The target is the bacterial thiamine biosynthesis protein ThiS: MDFRFSRPYKTQVISIRLNGEWQKISETTHLAQLISELRVDIQKVAVAKNLEVVLRSELGNTRMQDGDEIEIFHAVGGG

The starting design is a 70-residue minibinder: NLTAAEYERRARGAIEALYRLADAFGLPEEDVDRFQRAVVERAVREGMSVEELERRLRRATRKLAETFSQ

Predicted structure:
Amino acid sequence: MDFRFSRPYKTQVISIRLNGEWQKISETTHLAQLISELRVDIQKVAVAKNLEVVLRSELGNTRMQDGDEIEIFHAVGGG
Amino acid sequence: NLTAAEYERRARGAIEALYRLADAFGLPEEDVDRFQRAVVERAVREGMSVEELERRLRRATRKLAETFSQ
């Protein structure tokens, strides 16, 4: 029996809570990509995943999972 | 079975250190309040010890300092 119609797996969509609001993203999105899509200056923000601050050097290698809570702290420019 | 208020009282030193650092780097109060509330609510939900809550808050404070000092 040949299963020629086996569908390629779709990239899963996960739900994360970003600054208190739920949204859907691809499961393959890294934190650095998320920050880039928000169009914030990465040098002026800090990011926490599940209440643990992620150092700036780790953002490109940190993936997210369904249910993750992401908090972004944005430094005010005058400070 | 501590309440959020009891956690906040017992972990006051760690919370105050977080707010002092946030003020020093100009982090918006809304962002800090949201984070601090989430950490305490997690402590309530999970029955976290006060020592673990303090440890998490001080680690977050240190990592924020590292992030904005670079």

The site centers on the target's strand residues A46, A48 and E71 to A75, bordered by the loop from N50 to L55 and by V76. The binder covers it with its second and third helices and the loop preceding the second. All structures and outcomes here are model predictions, and experiments could show something different.

## Step 1: position 68

Engineered into the starting design, F to G at position 68 is predicted to loosen binding sharply. The phenylalanine, on the third helix, lies against the target's K44, V45, A46 and A75. With glycine, the model cannot place the binder reliably, which suggests that this ring anchors the complex.

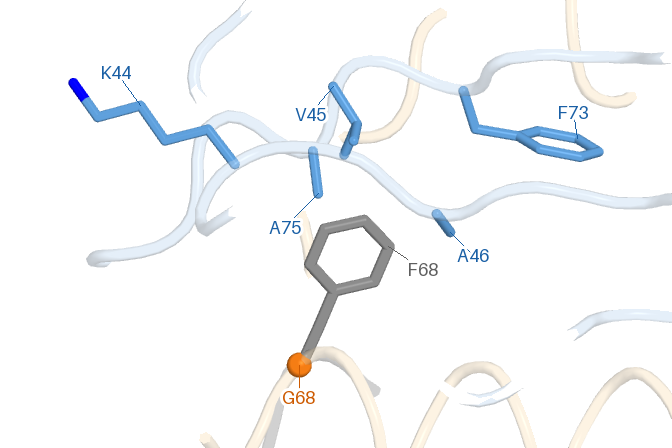
F to G at position 68, with the old side chain in gray, the new residue in orange and target K44, V45, A46, F73 and A75 in blue. Each close-up shows one of several predicted models, with close polar atoms joined by dashes; a bond that most other predictions lack is treated as absent in the text.

## Step 2: position 35

My read on F to Y at position 35 is a probable gain in predicted affinity. This second-helix ring stays against the target's A48, L51 and F73, and a new hydrogen bond to the L51 backbone may explain the gain. The target's E52 also trades a salt bridge with binder R56 for one with K63. This becomes the working design.

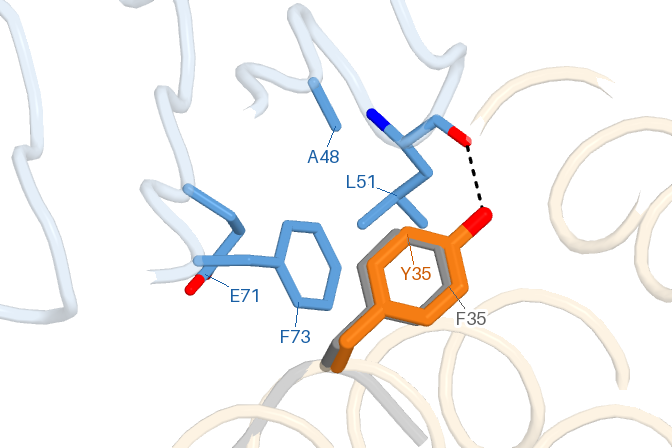
F to Y at position 35, beside target A48, L51, E71 and F73.

## Step 3: position 68

With F to N at position 68, the binder may well bind far less avidly, according to the model. Asparagine gives up the ring's contacts and only grazes the target's R56. A small polar side chain apparently cannot cover this largely nonpolar patch, so F68 stays.

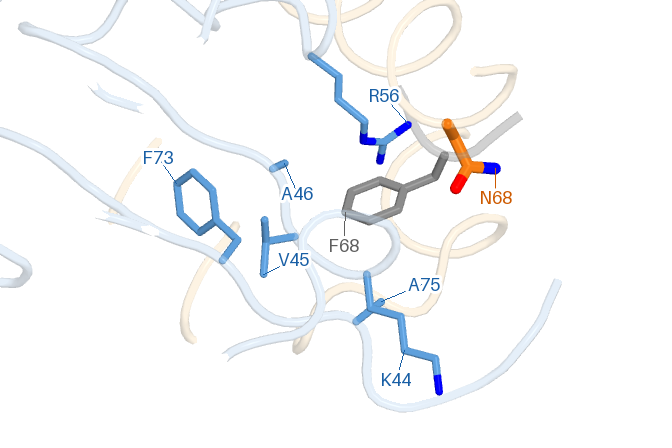
F to N at position 68, near target K44, V45, A46, R56, F73 and A75.

## Step 4: positions 25 and 66

Changing F to M at position 25 and E to A at position 66 gives a looser predicted hold. Either residue at 25, on the first helix, only brushes the target's A75, while shortening 66, on the third, removes most of its contact with the target's L55. That loss is a plausible cause, but the substitutions come together, and neither is kept.

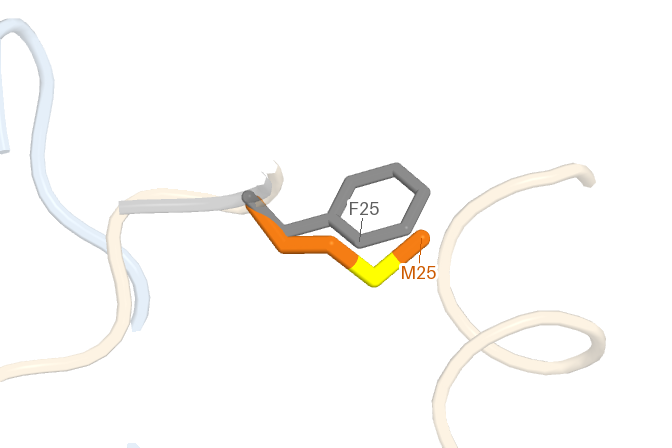
F to M at position 25, with no target residue close enough to draw.

## Step 5: position 31

In the working design, D to E at position 31 is expected to preserve binding. Both acids, on the second helix, touch the target's F73 and hydrogen-bond to its H74 backbone. Glutamate also engages the H74 side chain, but binder R34 loses the target's N19, perhaps cancelling the benefit. D31 stays.

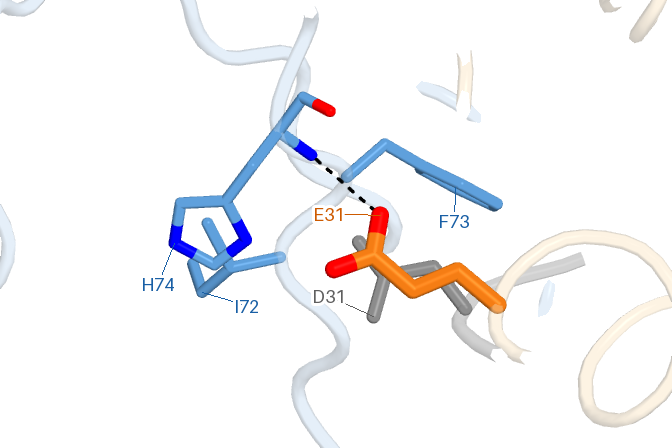
D to E at position 31, beside target I72, F73 and H74.

## Step 6: position 39

For V to A at position 39, the prediction is a probable gain in affinity. Alanine still touches the target's L51, and I suspect its smaller size lets the second helix settle differently. Binder D31 gains a hydrogen bond to H74, Y35 reaches E71 and E41 pairs with R17, although R42 and K63 lose polar contacts along the target's N50 to V53 loop. A39 joins the working design.

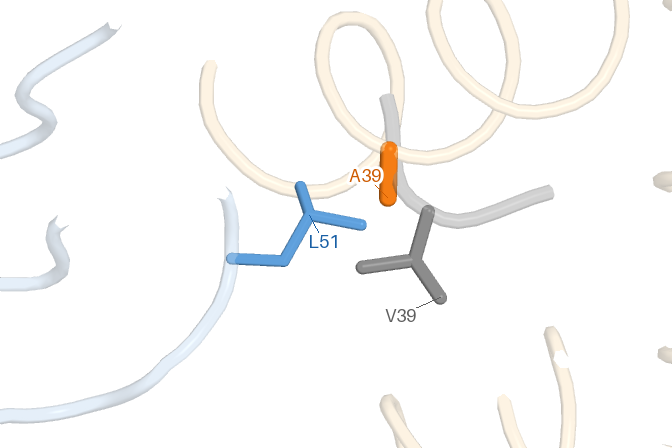
V to A at position 39, beside target L51.

## Step 7: position 35

With Y to F at position 35, the modelled binder may well bind just as before. The hydrogen bond to the target's L51 backbone goes, but the ring still meets A48, L51, E71 and F73. With A39 present, the hydroxyl seems dispensable. The working design retains Y35.

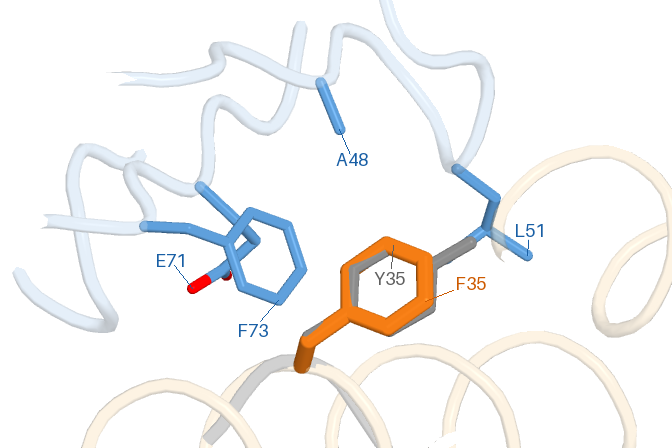
Y to F at position 35, beside target A48, L51, E71 and F73.

## Step 8: position 70

Changing Q to D at position 70 leaves the predicted hold neither tighter nor looser. The terminal glutamine only skims the target's R56, and aspartate makes no lasting contact despite its complementary charge. Q70 stays.

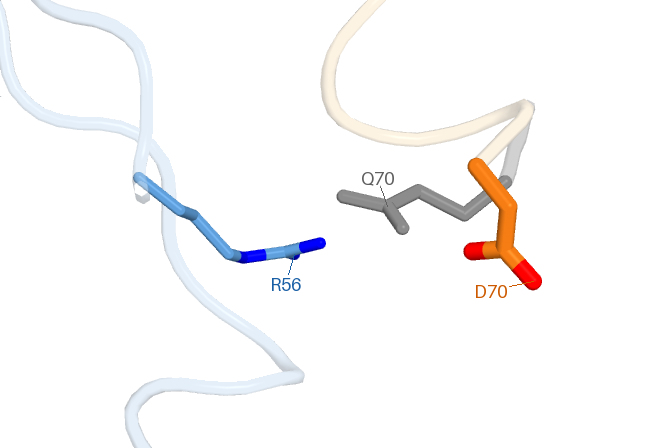
Q to D at position 70, near target R56.

## Step 9: positions 35 and 45

Introduced together, Y to W at position 35 and R to N at position 45 greatly loosen predicted binding. Tryptophan keeps the ring's neighbors but lacks the hydrogen bond to the target's L51, and asparagine abandons the second helix's salt bridge to E69. Binder D31 and R34 also lose hydrogen bonds to H74 and N19. Crowding, the missing charge or both could be responsible, and the pair is dropped.

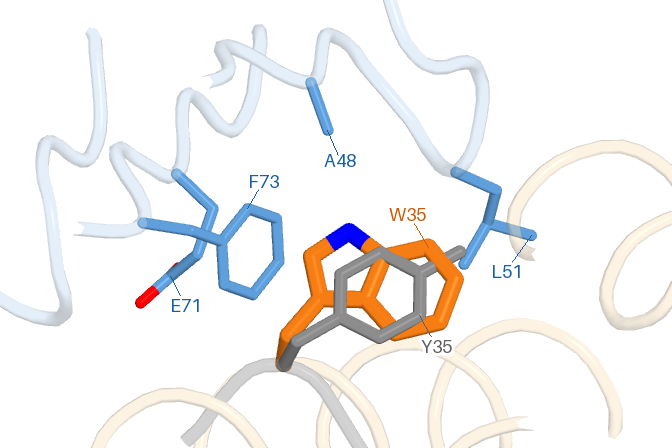
Y to W at position 35, beside target A48, L51, E71 and F73.

## Step 10: positions 27 and 38

I read L to A at position 27 with A to G at position 38 as a probable loss in computed affinity. The loop leucine rests on the target's F73 and A75, whereas alanine hardly reaches the surface. Glycine loses the contact with the target's E71 and may destabilize the second helix. Their effects cannot be separated, and neither is kept.

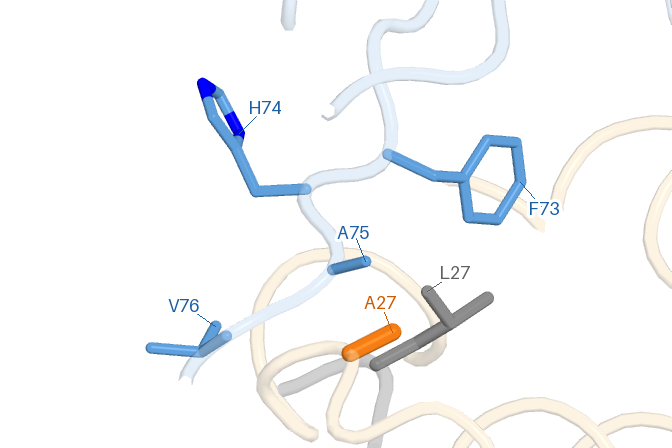
L to A at position 27, near target F73, H74, A75 and V76.

## Step 11: position 27

With L to I at position 27, the binder is expected to bind about as avidly as before. Isoleucine offers similar nonpolar bulk to the target's F73 and A75, and binder P28 slips off V76 at no evident cost. L27 stays.

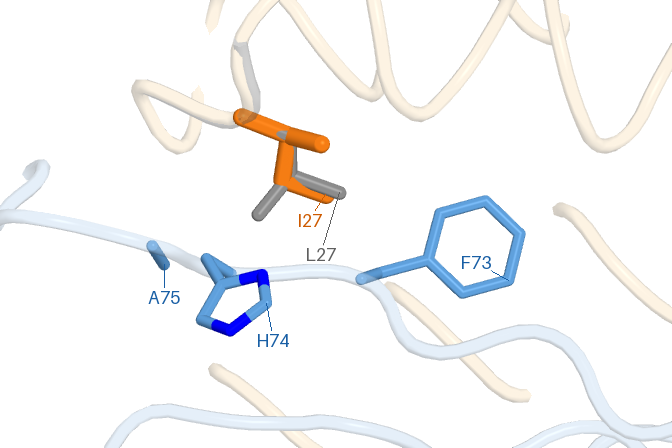
L to I at position 27, beside target F73, H74 and A75.

## Step 12: position 39

Changing A to L at position 39 makes the modelled hold looser. Leucine still touches the target's L51, and binder A38, R42 and R59 gain contacts along that loop, but D31 loses F73 and its hydrogen bonds to H74. As with valine, I infer that extra bulk keeps the helix from its preferred seat. A39 stays.

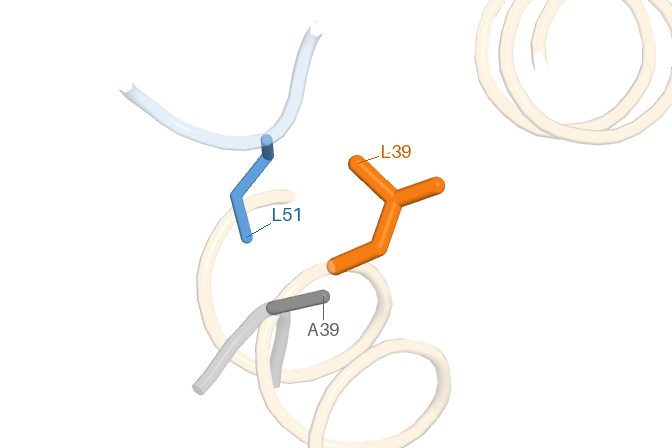
A to L at position 39, beside target L51.

## Step 13: position 25

Built into the working design, F to A at position 25 preserves predicted binding. Neither residue does more than graze the target's A75. This tolerance hints that position 66 caused the loss in step 4, though methionine was never tried alone. F25 stays.

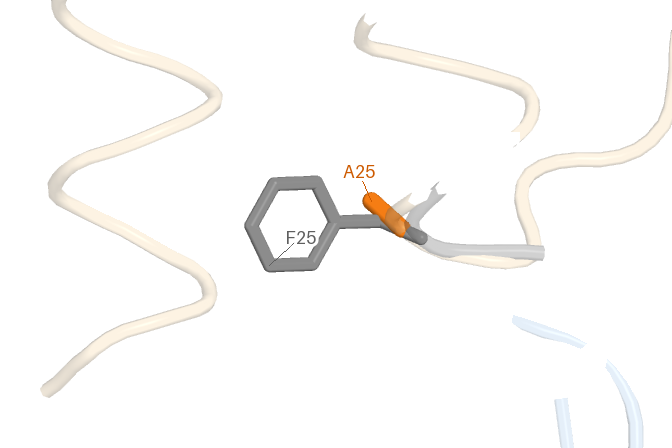
F to A at position 25, with no target residue close enough to draw.

## Step 14: position 27

My reading of Y in place of L at position 27 is a probable drop in predicted affinity. Tyrosine keeps the target's F73 but trades A75 for A46. Binder D31 loses its bond to the H74 side chain, and K63 and E66 come away from L55. The ring is perhaps too large for a space that suits leucine and isoleucine, and it is dropped.

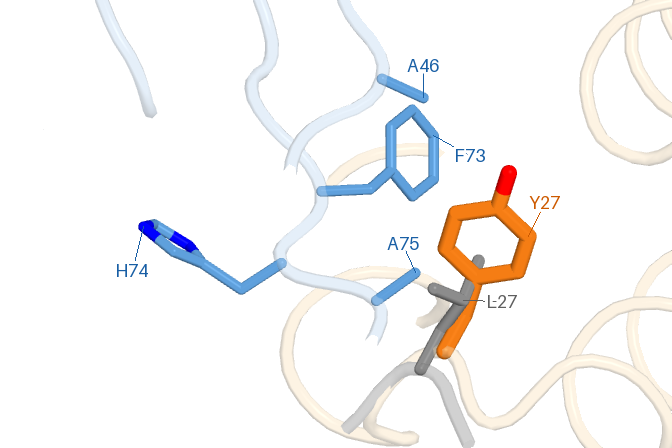
L to Y at position 27, near target A46, F73, H74 and A75.

## Step 15: positions 28 and 35

With P to L at position 28 and Y to F at position 35, the binder may well bind more avidly, the model indicates. The loop proline touches the target's V76; leucine also covers H74 and forms a backbone-to-backbone hydrogen bond with it, plausibly through the amide hydrogen that proline lacks. F35 keeps the ring contacts without the bond to L51. Since that substitution alone was neutral in step 7, L28 likely supplies the gain. Both enter the working design.

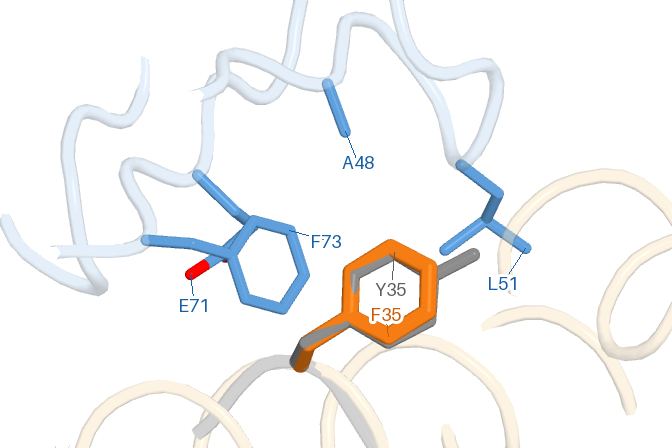
Y to F at position 35, beside target A48, L51, E71 and F73.

## Step 16: position 31

Changing D to V at position 31 gives a much looser predicted hold. Valine touches the target's E71 and F73, but its side chain cannot hydrogen-bond to H74. Binder R34 also loses bonds to N19 and I72, and R42 to N50. Since glutamate was tolerated, the carboxylate seems to be what matters. D31 stays.

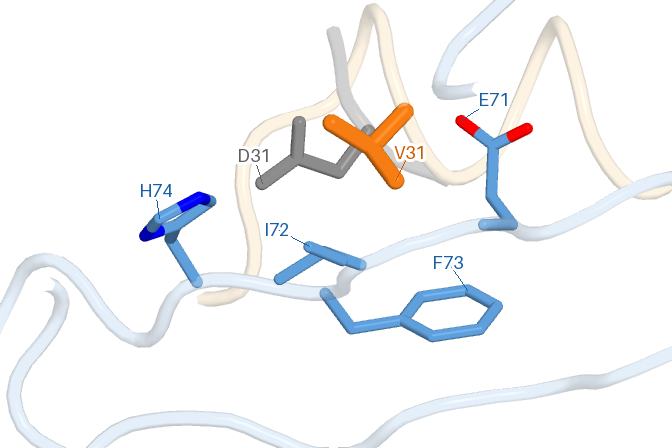
D to V at position 31, near target E71, I72, F73 and H74.

## Step 17: position 32

Placed in the working design, V to Q at position 32 is predicted to leave binding essentially unchanged. Both side chains, on the second helix, make only glancing contact with the target's F73. V32 stays.

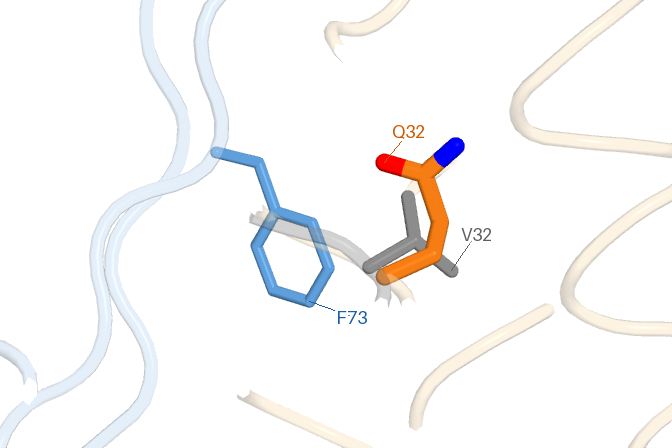
V to Q at position 32, near target F73.

## What the target wants

The best design overall comes from step 15: NLTAAEYERRARGAIEALYRLADAFGLLEEDVDRFQRAAVERAVREGMSVEELERRLRRATRKLAETFSQ

It differs from the start only by L28 and A39, yet is predicted to bind far better, with a confidently modelled interface.

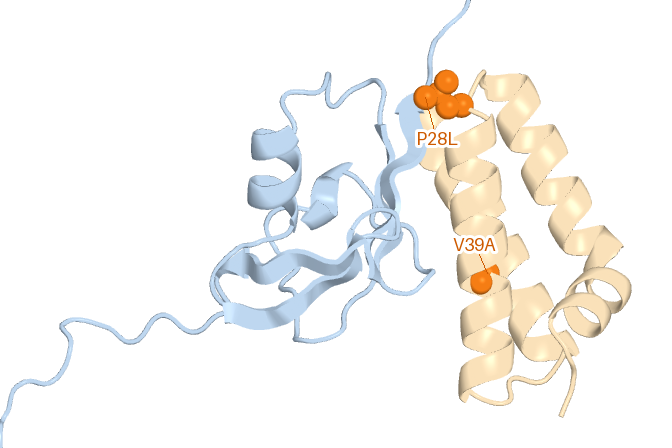
The final complex, with the target in pale blue, the binder in pale orange and side chains that differ from the start as orange spheres.

The predictions favor nonpolar cover for the target's strands: phenylalanine at binder position 68 against K44 to A46 and A75, phenylalanine or tyrosine at 35 against A48, L51 and F73, and leucine or isoleucine at 27. Beside the target's L51, position 39 does best with alanine. The target's H74 favors hydrogen-bond partners, namely an acid at 31 and the backbone of leucine at 28.

Around this core, binder R34, E41, R42, R45 and R59 form salt bridges and E66 rests on the target's L55, though none was tested alone. Positions 25, 32 and 70 tolerate the single substitutions tried.

The predictions argue against glycine or asparagine at 68, valine at 31, tyrosine at 27 and extra bulk at 39. Tryptophan at 35 and the trimming of 27, 38, 45 or 66 also deserve caution, although each appears only in a pair.